Biochemist: Let's begin with the surface this binder covers. The target is a putative bacterial transcriptional regulator, and the binder is a nanobody whose residues I'll number sequentially along the chain, not by an antibody scheme.

Target sequence: MIRYHLKHLIADLELKLGQRVSLKEISEKTGIHLSTLSRIANQKAANTTIGNLEKICLFFDCSIGDLVEILPDQEGISQKQAK

Starting nanobody: QVQLQESGGGLVQAGGSLRLSCAASGGTVTIDSMAWFRQAPGKAREFAAGISKSSRVTDYEDSVKGRFTISRDNAKNTMYLQMNSLKPEDTAVYYCAAVDYSLTGRFREPDLYKYWGKGTQVTVSS

Backbone model:
Amino acid sequence: MIRYHLKHLIADLELKLGQRVSLKEISEKTGIHLSTLSRIANQKAANTTIGNLEKICLFFDCSIGDLVEILPDQEGISQKQAK
Amino acid sequence: QVQLQESGGGLVQAGGSLRLSCAASGGTVTIDSMAWFRQAPGKAREFAAGISKSSRVTDYEDSVKGRFTISRDNAKNTMYLQMNSLKPEDTAVYYCAAVDYSLTGRFREPDLYKYWGKGTQVTVSS
Repeated sequence: MIRYHLKHLIADLELKLGQRVSLKEISEKTGIHLSTLSRIANQKAANTTIGNLEKICLFFDCSIGDLVEILPDQEGISQKQAK
Repeated sequence: QVQLQESGGGLVQAGGSLRLSCAASGGTVTIDSMAWFRQAPGKAREFAAGISKSSRVTDYEDSVKGRFTISRDNAKNTMYLQMNSLKPEDTAVYYCAAVDYSLTGRFREPDLYKYWGKGTQVTVSS
């Protein structure tokens, strides 16, 4: 499964700036629709375009690995038990 | 303590070119975002150009876009401003600014920069 660290990136930036960084500002500067950013922030965007990921990474000047993490599936435990 | 030193200013005729440099030295802090600001006589300091640590993100004030190019060489801790097609209204003291974190689309806000140079004079005669 894919986890997006958009909320973490926002929170870290806000701490450093001492100011709020809204999804609306990110939407305006990246061209990504606000609803798309909201779904990414709330882990409700299982599949988004690589282009959107690039735009977010440019906004934060970060790597793709800073934004996206692949988490392991839980099915491995069930497969061992099927013996 | 981080110190910023501008160089490359001078007197040039309209239509000419100059290249400004800003060398960062001292301190243990890694410089991230950098920018050029300028202040004309009797005017407020204004943003000219900004650049991210990776150089992938730049921003330009509208009146300099297409004429000025910001760049940096992180191995030398130096930022540059190539200024082409200079106009008398570009006459100002140019200041280098830097901070140790990414400014992500907020390059234009002078209060977010922690380190400032003393400035270099650029004078463009008609």

What does the covered patch look like?

Structural biologist: It mixes greasy and charged groups. Helices supply L13, L17, L58, F59 and F60, along with K16, E25 and K29. Loops add Q19, R20, D61 and C62. So there is oily surface to bury, and there are charges of both signs to answer. Keep in mind that all the structures and verdicts we discuss are computed, and none has been measured. The model can't place the starting nanobody with confidence, so we have no trustworthy contacts for it. It is simply our first parent.

Biochemist: The first variant makes two changes: V57M in CDR2, one greasy side chain for a longer one, and Y101F in CDR3, which removes a hydroxyl. How does it do?

Structural biologist: V57M with Y101F is favored by the calculation, and it becomes the parent. The model now shows M57 against the target's F59, and F101 against K16 and L17. Greasy side chains plausibly suit this oily surface, but the changes came together and the start has no reliable contacts to compare, so neither can be credited alone.

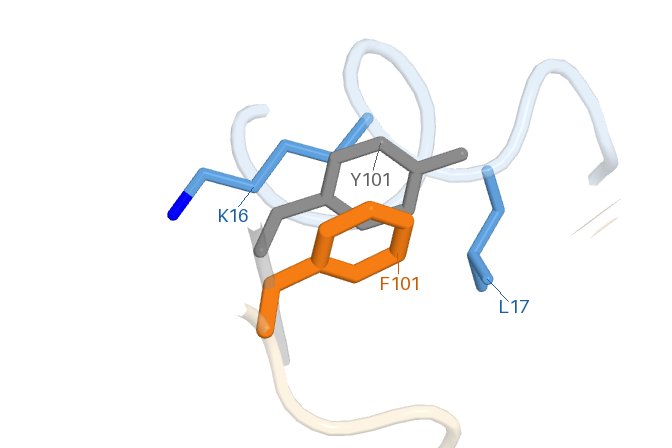
Close-up of Y101F beside the target's K16 and L17, with the old side chain in gray, the new one in orange and the target's residues in blue. Only one of the repeated predictions is pictured each time, with dashes for its possible hydrogen bonds; the text goes by what most predictions agree on, which may be fewer bonds.

Biochemist: Next is E109S in CDR3, a long acidic side chain swapped for a short neutral one.

Structural biologist: The calculation strongly disfavors E109S, and the parent stays. In the parent, E109 hydrogen-bonds to the target's Q19. With serine, the model no longer settles on a docked arrangement. Serine can also hydrogen-bond, but it is probably too short to replace glutamate here.

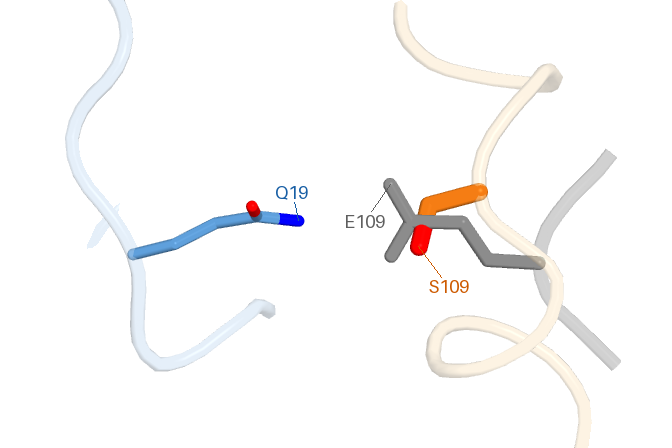
Close-up of E109S near the target's Q19.

Biochemist: Now a CDR3 pair: S102N, which trades one polar side chain for a larger one, and R106L, which trades a positive charge for a greasy group.

Structural biologist: Together, S102N and R106L are strongly disfavored, so the parent is unchanged. The parent's S102 hydrogen-bonds to the backbone of F59. R106 does more: it lies along L17, hydrogen-bonds to Q19 and to the backbone of R20, and forms a salt bridge with E25, despite having the positive K29 nearby. The variant has no reliable docked arrangement. Leucine can't form that salt bridge, but this pair doesn't show which change matters.

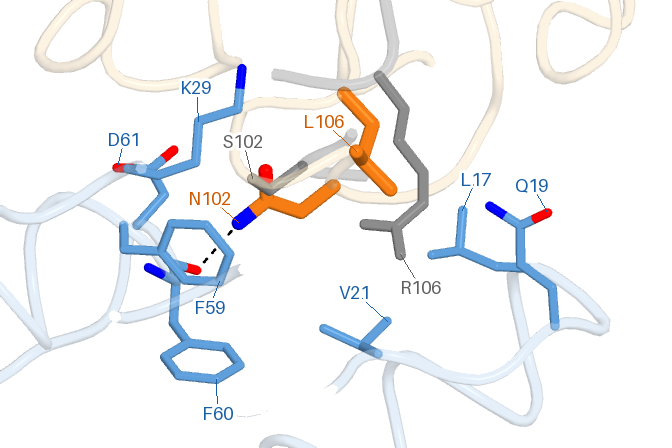
Close-up of S102N and R106L, with the target's L17, Q19, V21, K29, F59, F60 and D61.

Biochemist: Then take R106L by itself, on the same parent.

Structural biologist: Alone, R106L is still strongly disfavored by the calculation, and the parent carries on. The same arginine contacts are at stake, and again the model finds no dependable pose. So this change is enough to do the damage, probably because leucine has no charge to offer E25. What S102N contributed remains unknown.

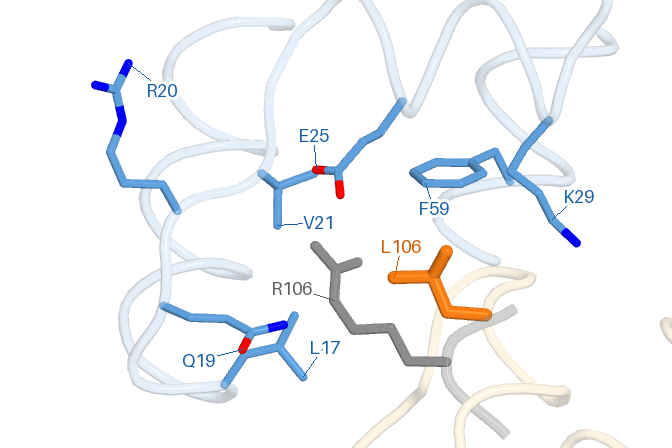
Close-up of R106L, with the target's L17, Q19, R20, V21, E25, K29 and F59.

Biochemist: The next variant has three changes: R56V in CDR2, and F101K and L112T in CDR3. One charge goes, another arrives, and a leucine becomes a smaller, more polar residue.

Structural biologist: That trio, R56V, F101K and L112T, is strongly disfavored, and the parent holds. In the parent, R56 rests against L58, F101 against K16 and L17, and L112 against L17. None of these can be placed confidently in the variant. Lysine at 101 would bring a positive charge toward K16, which may hurt, but the three effects can't be separated.

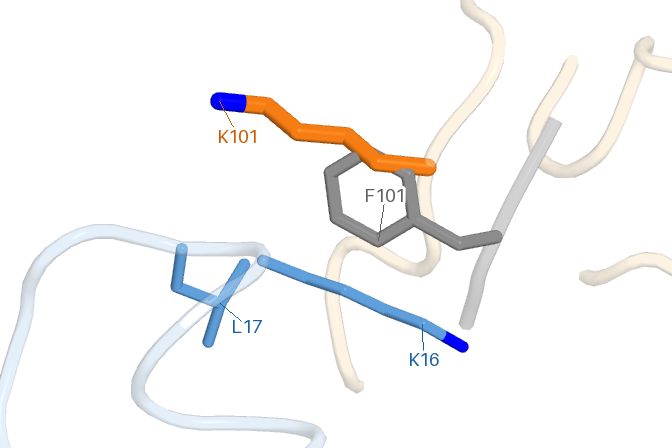
Close-up of F101K beside the target's K16 and L17.

Biochemist: G105F is a single change in CDR3, from no side chain at all to a large aromatic one.

Structural biologist: G105F is favored by the calculation and becomes the new parent. Glycine had only a slight contact with K29, whereas F105 lies against L13, L17, E25 and F59. Elsewhere, R56 gains a salt bridge with D61 and a hydrogen bond to the backbone of C62, and M57 moves from F59 to L58. T104 gives up a backbone hydrogen bond to K29 and its contact with F59. The likely gain is the greasy surface the phenylalanine buries.

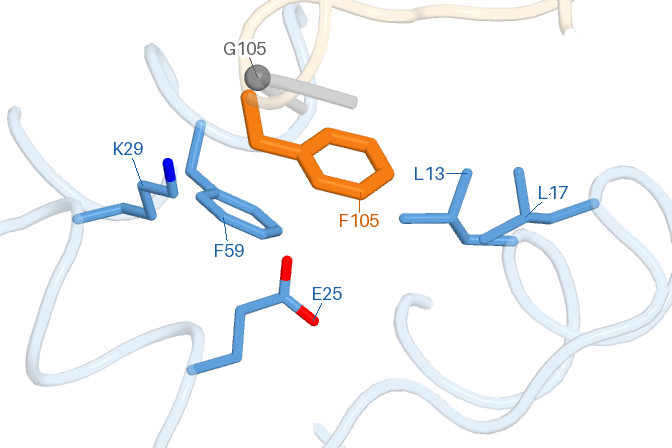
Close-up of G105F among the target's L13, L17, E25, K29 and F59.

Biochemist: On that new parent, consider F101Y with R106W, both in CDR3. One adds a hydroxyl, and the other replaces a positive charge with a large aromatic ring.

Structural biologist: F101Y with R106W is disfavored, so neither is kept. Y101 stays against K16 and L17, just as F101 did. W106 gains contact with L13, V21, K29 and F59, but the arginine's hydrogen bond to Q19 and salt bridge with E25 are gone. The extra greasy contact apparently doesn't repay the lost polar ones, although the pair leaves room for doubt.

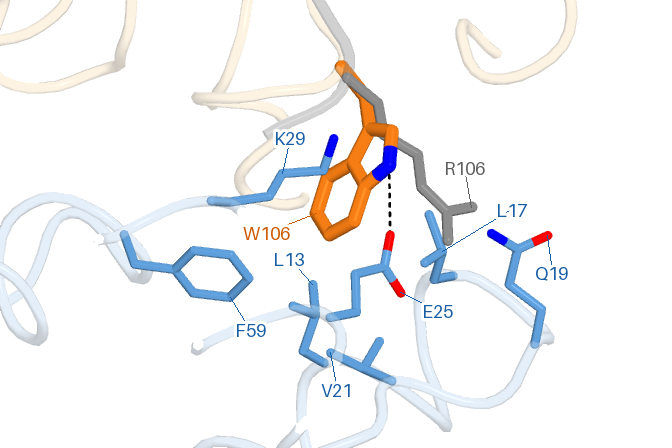
Close-up of R106W, with the target's L13, L17, Q19, V21, E25, K29 and F59.

Biochemist: S54A in CDR2 removes just a hydroxyl.

Structural biologist: Small as it is, S54A is strongly disfavored by the calculation, and the parent remains. S54 hydrogen-bonds to D61 through both its backbone and its side chain, and A54 keeps no lasting contact with the target. T104 gains contact with F59 and E109 a hydrogen bond to Q19, while M57 loses L58. Alanine's side chain can't hydrogen-bond, which fits the result.

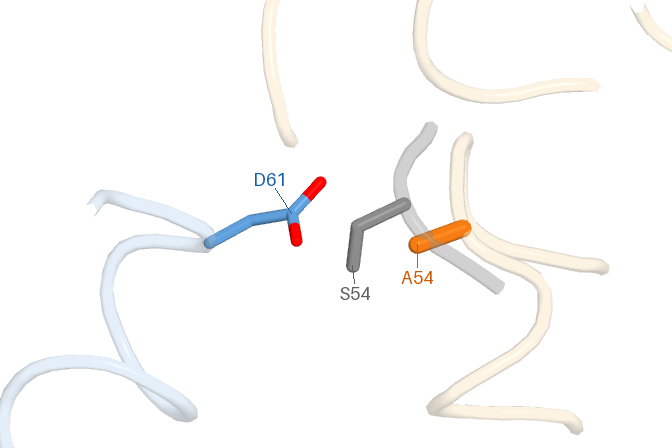
Close-up of S54A near the target's D61.

Biochemist: Three CDR3 changes come next: F101D, S102Y and R106N. An aromatic becomes an acid, a small polar residue becomes a large aromatic, and a positive charge becomes a neutral amide.

Structural biologist: The combination of F101D, S102Y and R106N is strongly disfavored, and nothing carries forward. The parent has F101 on K16 and L17, R106 bound to Q19 and E25, and S102 only grazing L13, F59, F60 and D61. The variant has no trustworthy pose. Asparagine can't replace arginine's charge opposite E25, which may be part of the cost, but the changes aren't separated.

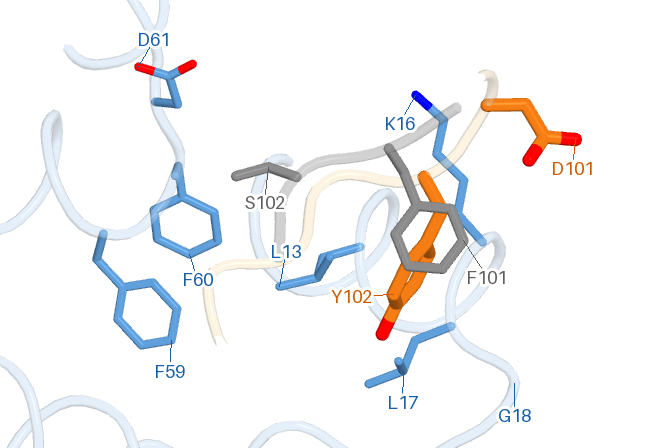
Close-up of F101D and S102Y, the variant laid onto the earlier design's pose, with the target's K16, L17, F59, F60 and D61.

Biochemist: Back to CDR2, with S54R and R56T. In effect, the arginine moves from 56 to 54.

Structural biologist: S54R with R56T is strongly disfavored, leaving the parent in place. R54 keeps the backbone hydrogen bond to D61 and lies against D61 and S63, but the serine side chain's own hydrogen bond is lost. T56 still touches L58, without the arginine's salt bridge to D61 or its hydrogen bond to the backbone of C62. Those lost polar contacts are the probable cost, shared in unknown proportion.

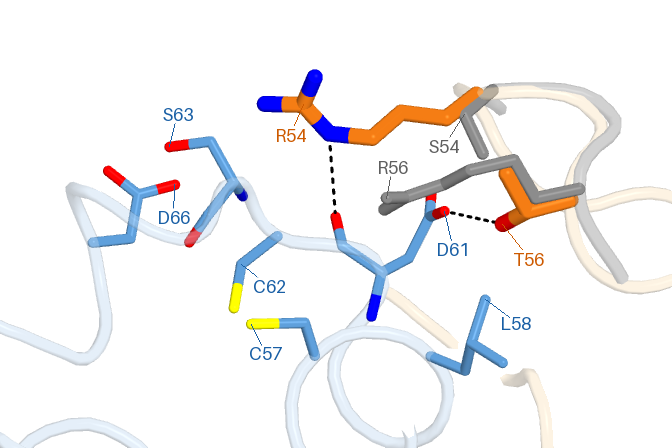
Close-up of S54R and R56T, with the target's L58, D61, C62 and S63.

Biochemist: T104R, in CDR3, puts a long, charged side chain where a small polar one was.

Structural biologist: The calculation strongly disfavors T104R, and the parent is untouched. T104 hydrogen-bonds to the backbone of F59, and with arginine the model loses any confident arrangement. The much larger side chain may simply not fit there.

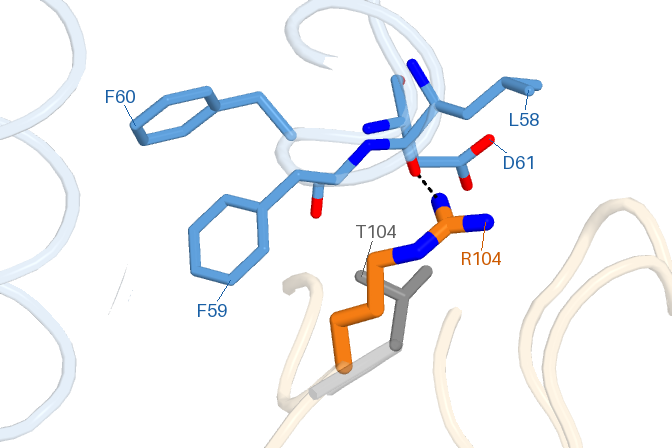
Close-up of T104R, with the target's L58, F59, F60 and D61.

Biochemist: What about R56P in CDR2 together with F101H in CDR3?

Structural biologist: R56P with F101H is strongly disfavored too, so the parent stands. At stake are R56's contacts with L58, D61 and the backbone of C62, and F101's with K16 and L17. The variant can't be docked reliably. Proline has no charge to pair with D61, which may contribute, but histidine's share is unknown.

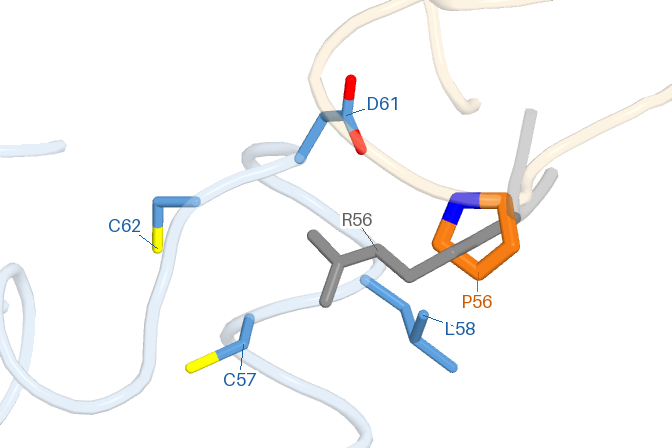
Close-up of R56P, the variant laid onto the earlier design's pose, with the target's L58, D61 and C62.

Biochemist: Now S54R alone, with R56 left as it is.

Structural biologist: S54R alone is disfavored, though less severely than when R56T came with it. The parent doesn't change. R54 retains the backbone hydrogen bond to D61 and leans on D61 and C62, but it lacks the serine side chain's hydrogen bond. A positive charge beside D61 ought to help, so charge doesn't explain this. The lost hydrogen bond might, and that would fit S54A as well.

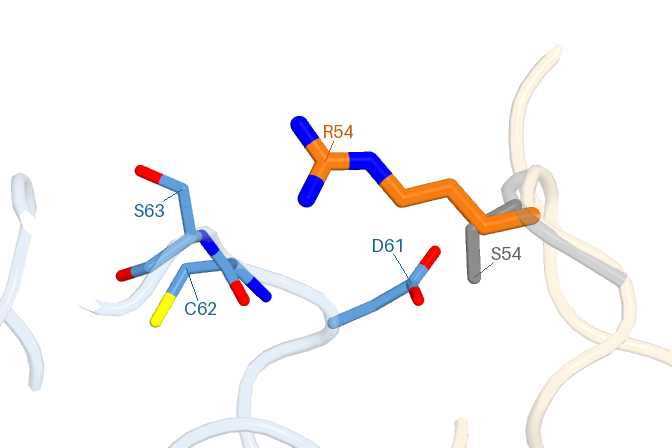
Close-up of S54R, with the target's D61, C62 and S63.

Biochemist: M57F, in CDR2, exchanges a flexible greasy side chain for a rigid aromatic one.

Structural biologist: M57F is strongly disfavored by the calculation, and M57 stays in the parent. The methionine sits against L58, whereas the phenylalanine variant has no dependable pose. Both side chains are greasy, so polarity isn't the answer. The bulk of a stiff ring is a reasonable guess.

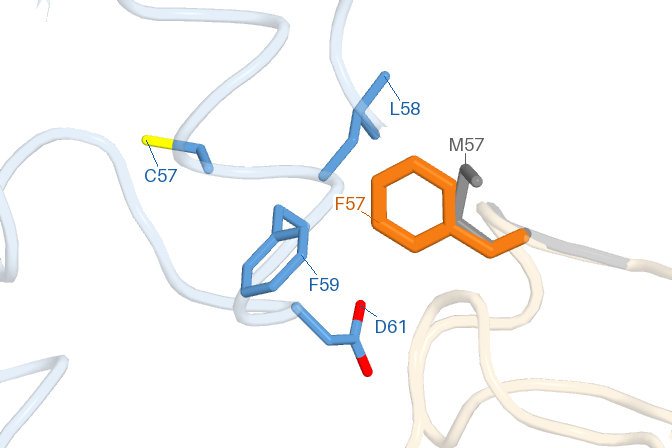
Close-up of M57F, the variant laid onto the earlier design's pose, with the target's L58, F59 and D61.

Biochemist: Here are two changes to tyrosine: K53Y in CDR2 and S102Y in CDR3.

Structural biologist: K53Y with S102Y is disfavored, and the parent is retained. Y102 does gain contact: it hydrogen-bonds to the backbone of F59 and lies against F59, F60 and D61. T104 reaches L13, R106 hydrogen-bonds to the backbone of R20, and E109 to Q19. But the backbone hydrogen bonds to D61 from positions 53 and 54 both disappear. That loss may outweigh the gains, though the pair doesn't say which tyrosine is responsible.

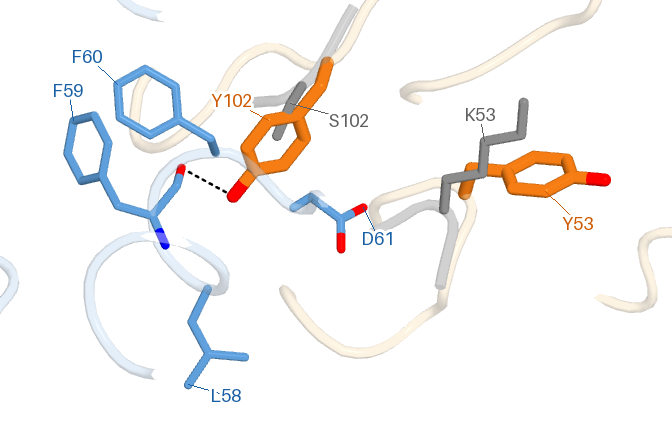
Close-up of K53Y and S102Y, with the target's L58, F59, F60 and D61.

Biochemist: Another trio: M57V in CDR2, with L103I and P110E in CDR3. The first restores the starting residue, the second reshapes a greasy side chain, and the third adds a negative charge.

Structural biologist: M57V, L103I and P110E together are favored by the calculation and become the parent. V57 still rests on L58, while positions 103 and 110 have no lasting contact with the target before or after. F101 now also reaches L13, and T104 adds a hydrogen bond to the backbone of L58. The contacts don't reveal which change brings the benefit.

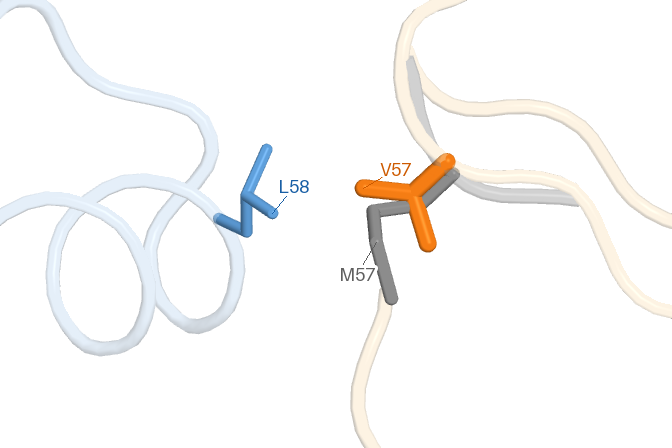
Close-up of M57V beside the target's L58.

Biochemist: So where does the design end up?

Structural biologist: That last variant is the overall best, and the calculation strongly favors it over the start. Its sequence differs from the start by Y101F, L103I, G105F and P110E, since position 57 is valine again. Confidence in the predicted interface is only moderate, and whether it really binds is unknown.

Final nanobody: QVQLQESGGGLVQAGGSLRLSCAASGGTVTIDSMAWFRQAPGKAREFAAGISKSSRVTDYEDSVKGRFTISRDNAKNTMYLQMNSLKPEDTAVYYCAAVDFSITFRFREEDLYKYWGKGTQVTVSS

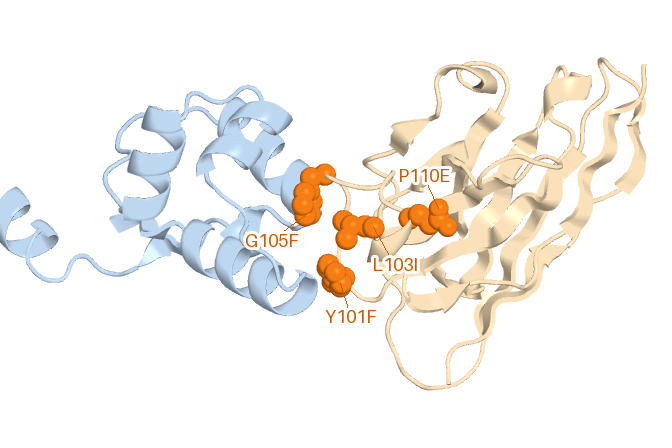
The whole final complex, with the target in pale blue, the binder in pale orange and the side chains that differ from the start as orange spheres.

Biochemist: What, then, does this target want from a binder?

Structural biologist: The predictions favor a greasy center with polar contacts around it. Phenylalanine at 105 has the clearest support: tested alone, it covers L13, L17 and F59. An aromatic at 101 also looks suitable against L13, K16 and L17, and lysine, aspartate and histidine all appear in disfavored variants, but always with other changes. L112 rests on L17, and its replacement was never isolated.

Position 106 calls for arginine, to meet Q19 and E25. Leucine alone is strongly disfavored, and tryptophan and asparagine fare poorly in company. Around D61, keep serine at 54, since both alanine and arginine are disfavored alone. K53 contributes a backbone hydrogen bond there, and R56 adds a salt bridge, though neither was tested by itself.

At 57, valine and methionine both appear in favored designs, while phenylalanine is strongly disfavored, so keep it greasy but not aromatic. At 104, keep the small, polar threonine and avoid arginine. Keep E109 too, more cautiously: serine was strongly disfavored on an early parent, but the final model shows no contact from that glutamate. The evidence can't settle what 102, 103 or 110 prefer.